Engineer: The target is a (2Fe-2S)-binding protein from Clostridia, possibly just one domain of it: MSSCCSSQENVSKVCPVCGREGQIVKSITVKNLVIEEEVKRVEERDYYICFNPECEVVYFDNEGEIFNQQQIKVPIWYKKGADPKYICYCARVTEDEIIDAVTNGAKDIKSVMEMTGAMKEGKCLINNPTGKCCHQEVKKVIDKALESI

The starting minibinder is: QELFESPLFKFLLQFFYSEEDFFEFFSEEDIDDKFLKNILNDEQYEEYKDEIEEFIEYIKKRRQQ

Backbone model:
């Protein structure tokens, strides 16, 4: 029993290519984001996202199966060379679009939502590569942009 | 801390890394019915409609503490 370690929920498996610990992702997210010809490879099991910007692996499972960037429908924002750099995937809002909203007076997430459409669909479970709300990433971009003005 | 057990709360929590992350976000944002309509699609809004007023009231009450 791993009762002394509360971070186990966050990371439980390592990427078979780069060796970094992944973050758990629901199979429905993986299934929605892989290209059509790969959909049948997605099983009803836990997957993990590889956060290493230098690694070609995006998703992996505990059976050694991987999905690389070429097998994913969209650029993964933290991977090297991602273009466009999406921050909100459900609305396809980019980093540059959020910066533009801040330049035009937005200073919080609510204002950015109104100006860009970010976070308006509630489909982050299946559209965001992590299956999580993009709010932390949006806030980071807002904060960085505010420092520039 | 006693968790809010509503289906709406459980649905929204899926999008956050933890309960702490969830409450940090909602403590910083002015949450109302319009905000939830922007987050939820039409089907989800209708599904959770009865819980939305109670959820908003809970969040506002928590922010005042």
């Amino acid at each position: 029993m791993s009762s002394c370690c509360s971070s186990q929920e966050n990371v439980s498996k390592v990427c078979p290519v780069c060796g970094r610990e992944g973050q758990i992702v629901k199979s429905i997210t993986v299934k929605n984001l892989v290209i059509e010809e790969e959909v049948k490879r997605v099983e009803e099991r836990d997957y993990y996202i590889c956060f290493n910007p230098e690694c070609e692996v995006v998703y992996f499972d505990n059976e050694g199966e991987i999905f690389n960037q070429q097998q994913i429908k969209v650029p993964i924002w933290y991977k090297k060379g991602a273009d466009p750099k999406y921050i909100c995937y459900c609305a396809r809002v980019t980093e540059d679009e959020i910066i533009d909203a801040v330049t035009n007076g937005a200073k919080d997430i609510k204002s950015v939502m109104e100006m860009t459409g970010a976070m308006k669909e509630g489909k982050c479970l299946i559209n965001n590569p992590t299956g999580k709300c993009c709010h932390q990433e949006v806030k980071k971009v807002i904060d960085k942009a505010l420092e520039s003005i | 801390q006693e968790l809010f057990e509503s289906p709406l709360f459980k649905f929204l929590l899926q999008f956050f890394y933890s309960e702490e992350d969830f409450f940090e976000f909602f403590s910083e944002e002015d949450i109302d019915d319009k905000f939830l309509k922007n987050i939820l699609n039409d089907e989800q809004y209708e599904e959770y409609k009865d819980e939305i007023e109670e959820f908003i009231e809970y969040i506002k009450k928590r922010r005042q503490q």

Analyst: Every structure and every effect on binding discussed here is a computer prediction, not a measurement.

Engineer: The first step is Y17N, in a loop of the binder. What does the tyrosine touch?

Analyst: The starting design has no reliable placement on the target, so its contacts are unknown. Y17N is predicted to weaken binding. The variant can't be placed either, which leaves the cause open. The start remains the working design.

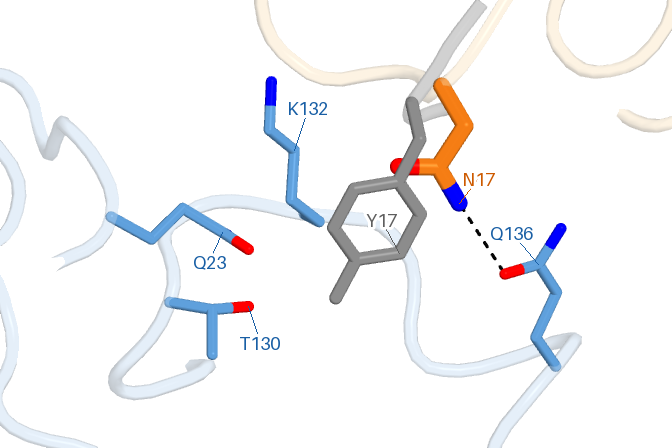
Y17N near target Q23, T130, K132 and Q136, with the old side chain gray, the new one orange and target residues blue. The close-ups each come from a single predicted structure, whose polar contacts are dashed; the text follows the consensus of the predictions, so the two can differ.

Engineer: What about F15N, in the binder's first helix?

Analyst: F15 likewise has no known partner. The mutation is inferior by the score and is dropped. The pose stays uncertain, so it is only a guess that this position needs a large nonpolar side chain.

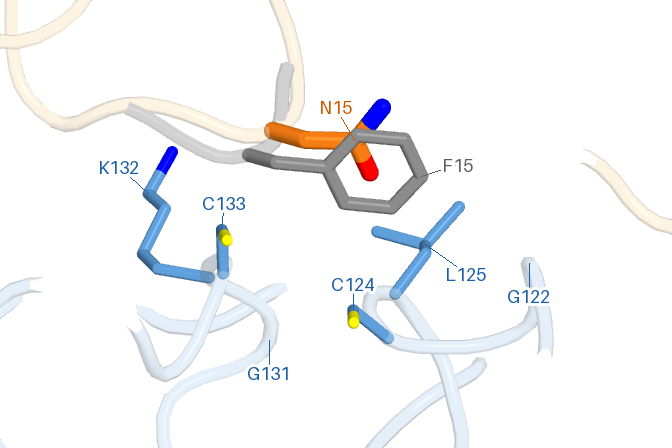
F15N with target residues including C124, L125 and C133.

Engineer: Next is F25Q/E29K/D30E, covering the second helix and the following loop.

Analyst: None of these positions has a dependable contact. The combination is predicted to be harmful and is discarded. It removes an aromatic ring and reverses a charge, but with no settled pose, neither change can be singled out.

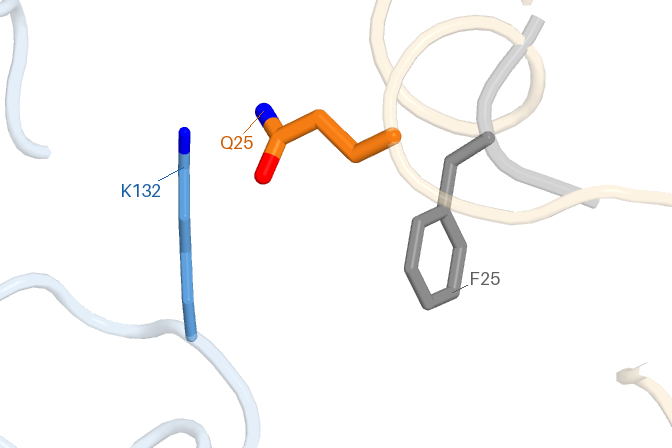
F25Q near target K132, with the old binder overlaid on the new pose.

Engineer: And I39L, in the third helix?

Analyst: What I39 meets is unclear. The swap is predicted to be harmless, with no real gain, so isoleucine stays. The binder still lacks a clear placement, and these similar side chains may simply be interchangeable here.

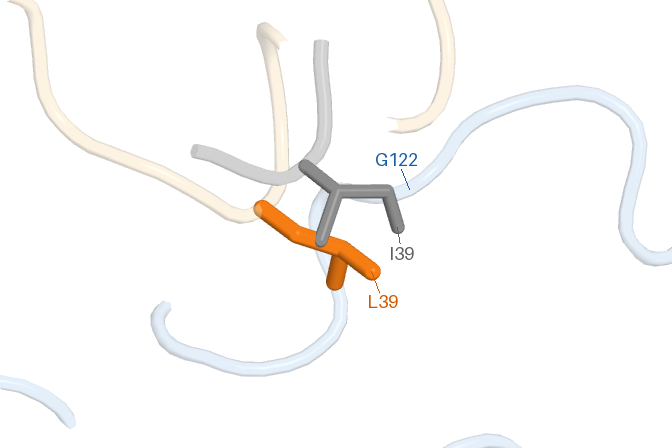
I39L near target G122, with the old binder overlaid on the new pose.

Engineer: How does D21I fare, in the second helix?

Analyst: The aspartate has no established partner. By the score, isoleucine is inferior, and it isn't kept. Its branched side chain is generally tolerated in helices, and there are no trustworthy contacts to explain the loss.

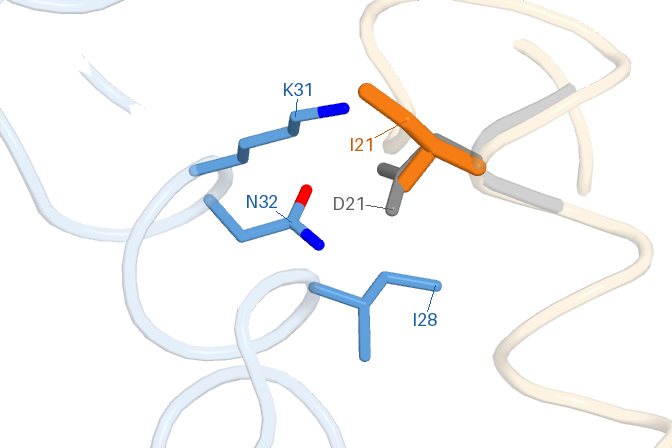
D21I near target I28, K31 and N32, with the old binder overlaid on the new pose.

Engineer: Take F15N/F16L/E28G, spanning the first two helices and the loop between them.

Analyst: Again, the original contacts are unknown. This set is predicted to weaken binding and is left behind, its pose unresolved. F15N is unfavorable alone, and glycine can loosen a helix, but each mutation's share is unknown.

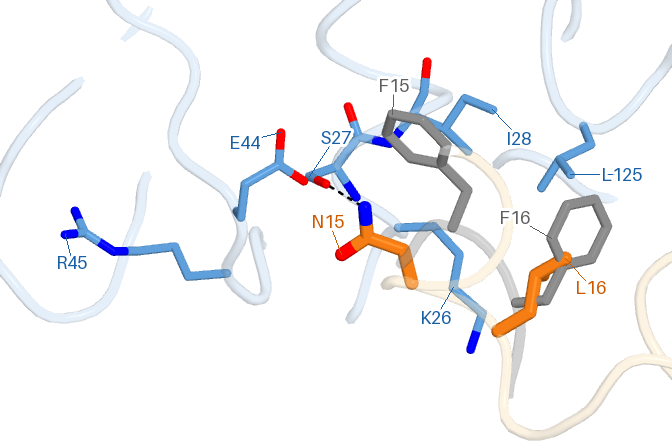
F15N and F16L near target K26, I28 and L125, with the old binder overlaid on the new pose.

Engineer: What happens with F15N/D21E/L40V, one mutation in each of the first three helices?

Analyst: These residues can't be assigned partners. The variant comes out inferior by the score, still without a credible pose, so the working design is unchanged. F15N could account for that, leaving the other mutations hard to judge.

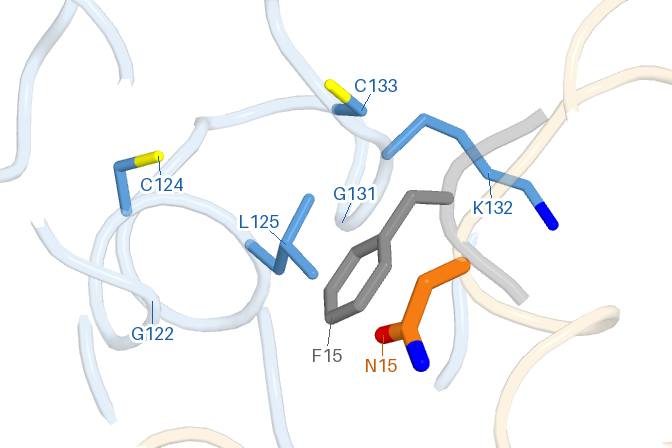
F15N with target residues including G122, C124, L125 and C133.

Engineer: Now F16L/E28S/N38E, in the loop and the second and third helices.

Analyst: There are no reliable contacts to start from. The prediction is that this combination is harmful, and it is set aside. It also fails to settle on the target, so the structure offers no explanation.

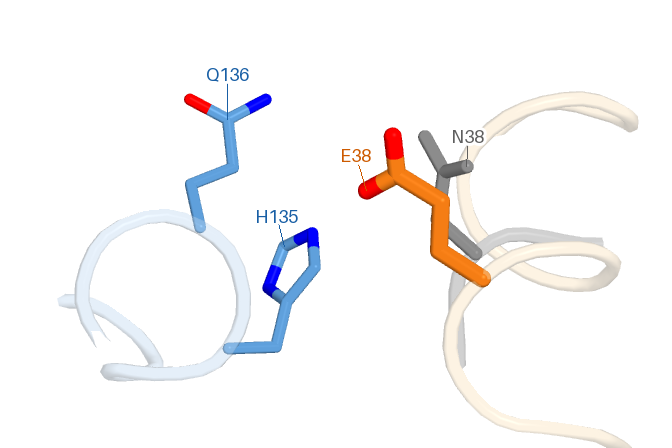
N38E near target H135 and Q136, with the old binder overlaid on the new pose.

Engineer: What does E29I do, in the loop after the second helix?

Analyst: The glutamate has no identifiable partner. E29I is predicted to strengthen binding and enters the working design. The binder now takes a defined pose, with I29 against M113 on a target helix. Methionine offers a greasy surface, which probably suits isoleucine better than a charged group that is costly to bury.

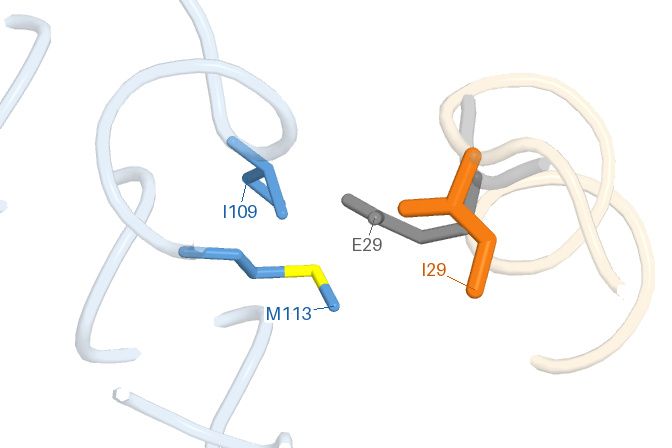
E29I near target I109 and M113, with the old binder overlaid on the new pose.

Engineer: On that background, how about D21L?

Analyst: Binder D21 hydrogen-bonds to target H135 and Q136. Leucine is about level by the score, so aspartate stays. L21 rests against Q136 without those bonds, and binder F16 loses its hold on target K132 and H135. Meanwhile, binder E24 and E28 gain contact with H135, and F25 with target L125. The gains and losses may roughly cancel.

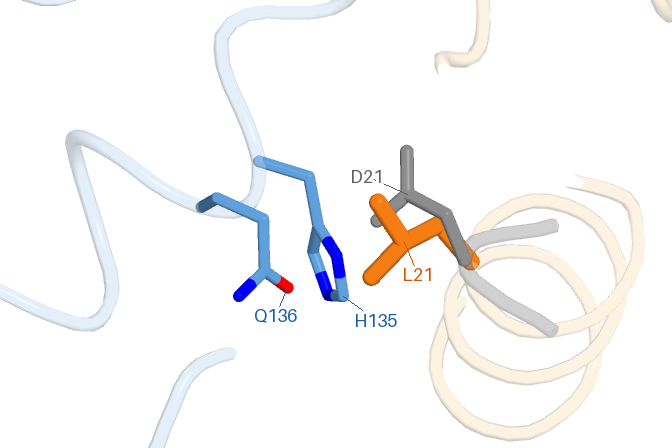
D21L with target H135 and Q136.

Engineer: Consider F35D/N38K/L40F, all in the third helix.

Analyst: Binder F35 lies against target M113, N38 hydrogen-bonds to the backbone of target K120, and L40 makes no lasting contact. Together the mutations are predicted to weaken binding, and they are rejected. The defined pose disappears. Putting a charge beside M113 and removing the asparagine's bond are both plausible causes, but neither is tested alone.

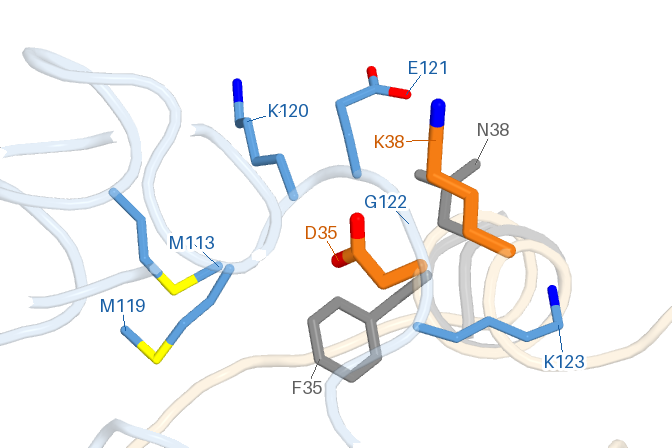
N38K and F35D near target M113 and K120, with the variant overlaid on the earlier design's pose.

Engineer: What about I39W, in the same helix?

Analyst: I39 only grazes target G122 and K123. Tryptophan is superior by the score and is carried forward. W39 lies along the target loop at K120, E121 and G122, hydrogen-bonds to the backbone of M119, and forms a backbone-to-backbone bond with G122. Binder F25 also gains packing against target M113 and M119, and E24 against H135. Tryptophan probably fits because it combines a broad ring to cover the loop with an NH that can reach an exposed carbonyl.

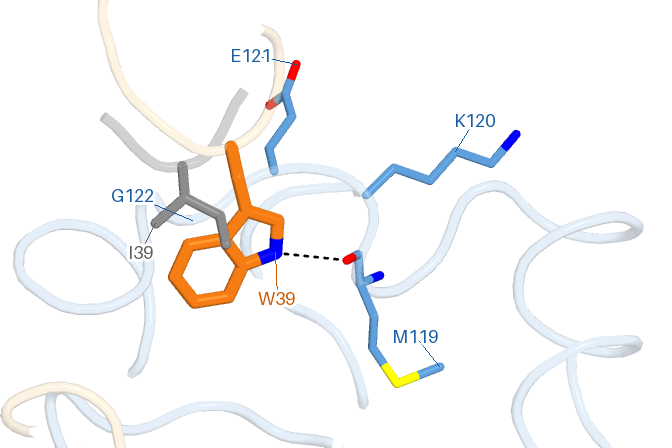
I39W with target M119, K120, E121 and G122.

Engineer: Next comes F16Q, in the loop after the first helix.

Analyst: Binder F16 sits against target C133 and H135 and makes a backbone hydrogen bond with K132. Glutamine is predicted to be harmful, so F16 stays. Q16 keeps only the C133 contact. Binder E28 gains a hydrogen bond to H135, but D21 loses one, and F25 comes away from target M113 and C133. The ring may help position its neighbors as well as cover H135.

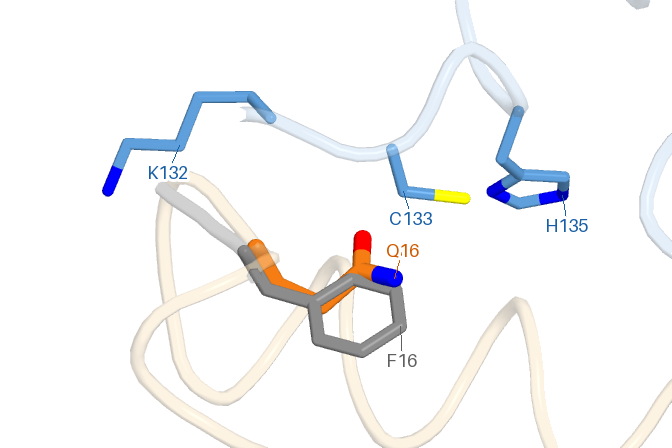
F16Q with target K132, C133 and H135.

Engineer: And F16R, replacing that same ring against C133 and H135?

Analyst: Arginine is also inferior by the score and isn't adopted. It too retains only C133. Binder Y17 loses target Q23 and F25 loses C133, despite new contacts from binder D21 to Q136 and E28 to H135. A long, flexible, polar side chain seems a poor substitute for a flat nonpolar one here.

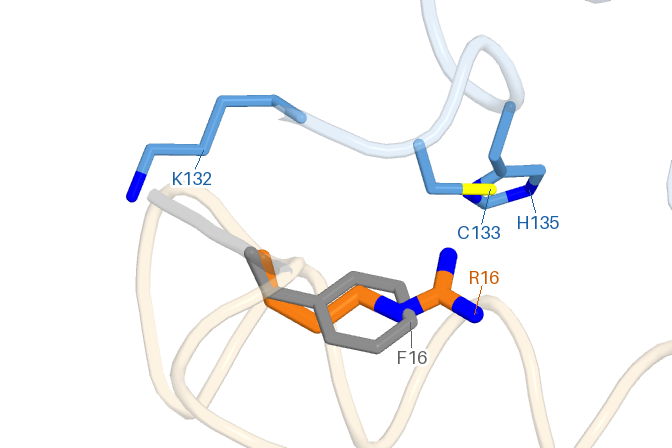
F16R with target K132, C133 and H135.

Engineer: How does E28Y do, in the second helix?

Analyst: Binder E28 touches target I109 and forms a salt bridge with K139. The mutation is predicted to weaken binding and is dropped. Tyrosine keeps I109 but can't supply the charge pair. Binder Q14 and D21 pick up packing, while Y17 loses its bond to target Q23, F25 leaves M113, and D30 stops packing against K110. The lost charge and these rearrangements may both contribute.

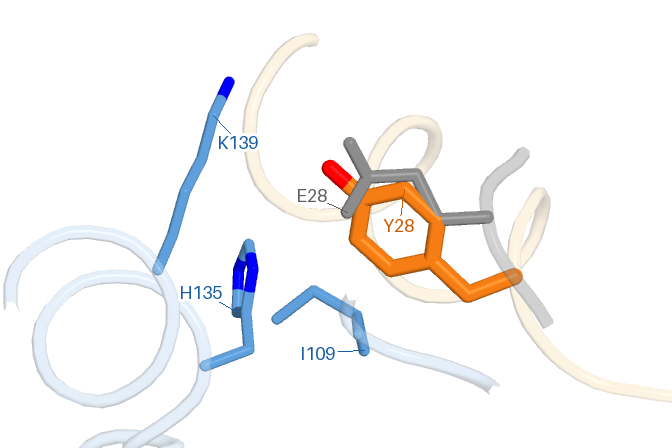
E28Y with target I109, H135 and K139.

Engineer: What about L36M/N41G/K61R, in the third helix, the loop after it and the fourth helix?

Analyst: None of the original residues touches the target consistently. The set is predicted to be helpful and joins the working design. M36 and R61 still make no steady contact, and G41 just brushes target K123. Binder N38 regains its hydrogen bond to the backbone of target K120. The benefit may be indirect, but the contacts don't show which mutation provides it.

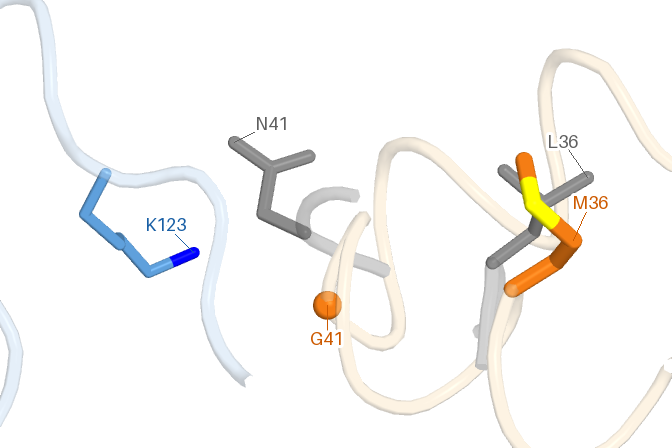
N41G and L36M, with target K123.

Engineer: Then F16M/F25Y/G41V, in two loops and the second helix?

Analyst: Binder F16 holds target K132, C133 and H135, F25 nestles among M113, M119, C133 and H135, and G41 skims K123. This variant is far inferior by the score and is discarded. The pose shifts. M16 keeps only C133, Y25 gains a hydrogen bond to the M119 backbone but loses M113, and V41 meets target I28 and I126. Binder Y17 leaves Q23 for Q136, and D21 loses its backbone bond to H135. Even a new salt bridge from binder E24 to target K139 doesn't compensate. M16 repeats the contact losses of Q16 and R16, though the blame can't be divided among the mutations.

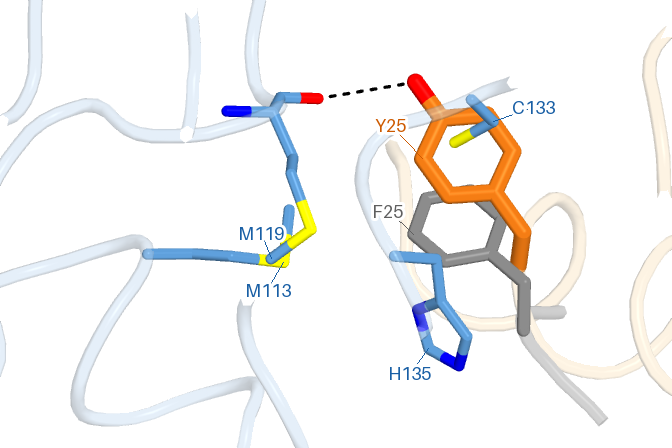
F25Y with target M113, M119, C133 and H135.

Engineer: Which design is best overall?

Analyst: The one carrying E29I/L36M/I39W/N41G/K61R. It is far superior to the start by the score, and its interface is predicted with confidence: QELFESPLFKFLLQFFYSEEDFFEFFSEIDIDDKFMKNWLGDEQYEEYKDEIEEFIEYIKRRRQQ

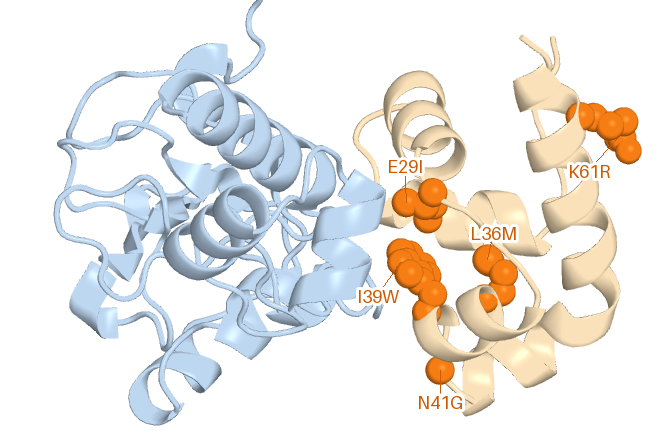
The final complex, with the target pale blue, the binder pale orange and side chains that differ from the start as orange spheres.

Engineer: So what does this target want from a binder?

Analyst: The predictions favor nonpolar cover for target M113, supplied by binder F25, I29 and F35, and a tryptophan at binder position 39 to lie along the M119–G122 loop and bond to its backbone. They also favor phenylalanines at binder positions 15 and 16. F15 packs against target C124 and L125 and pairs its backbone with C133, while F16 joins F25 against C133 and H135.

Polar contacts surround these. Binder Q14 and F16 use their backbones to bond to target K132, Y17 bonds to Q23, D21 to H135 and Q136, and N38 to the K120 backbone, while D30 forms a salt bridge with K110. Position 21 has some latitude, since leucine is about neutral once the pose is defined.

The predictions argue against polar replacements for F15 or F16, a return to glutamate at 29, and tyrosine at 28. Changes to F25 and F35 also look risky, though they appear only in combinations. Above all, they disfavor gaining new contacts at the cost of the aromatic packing around target M113, C133 and H135.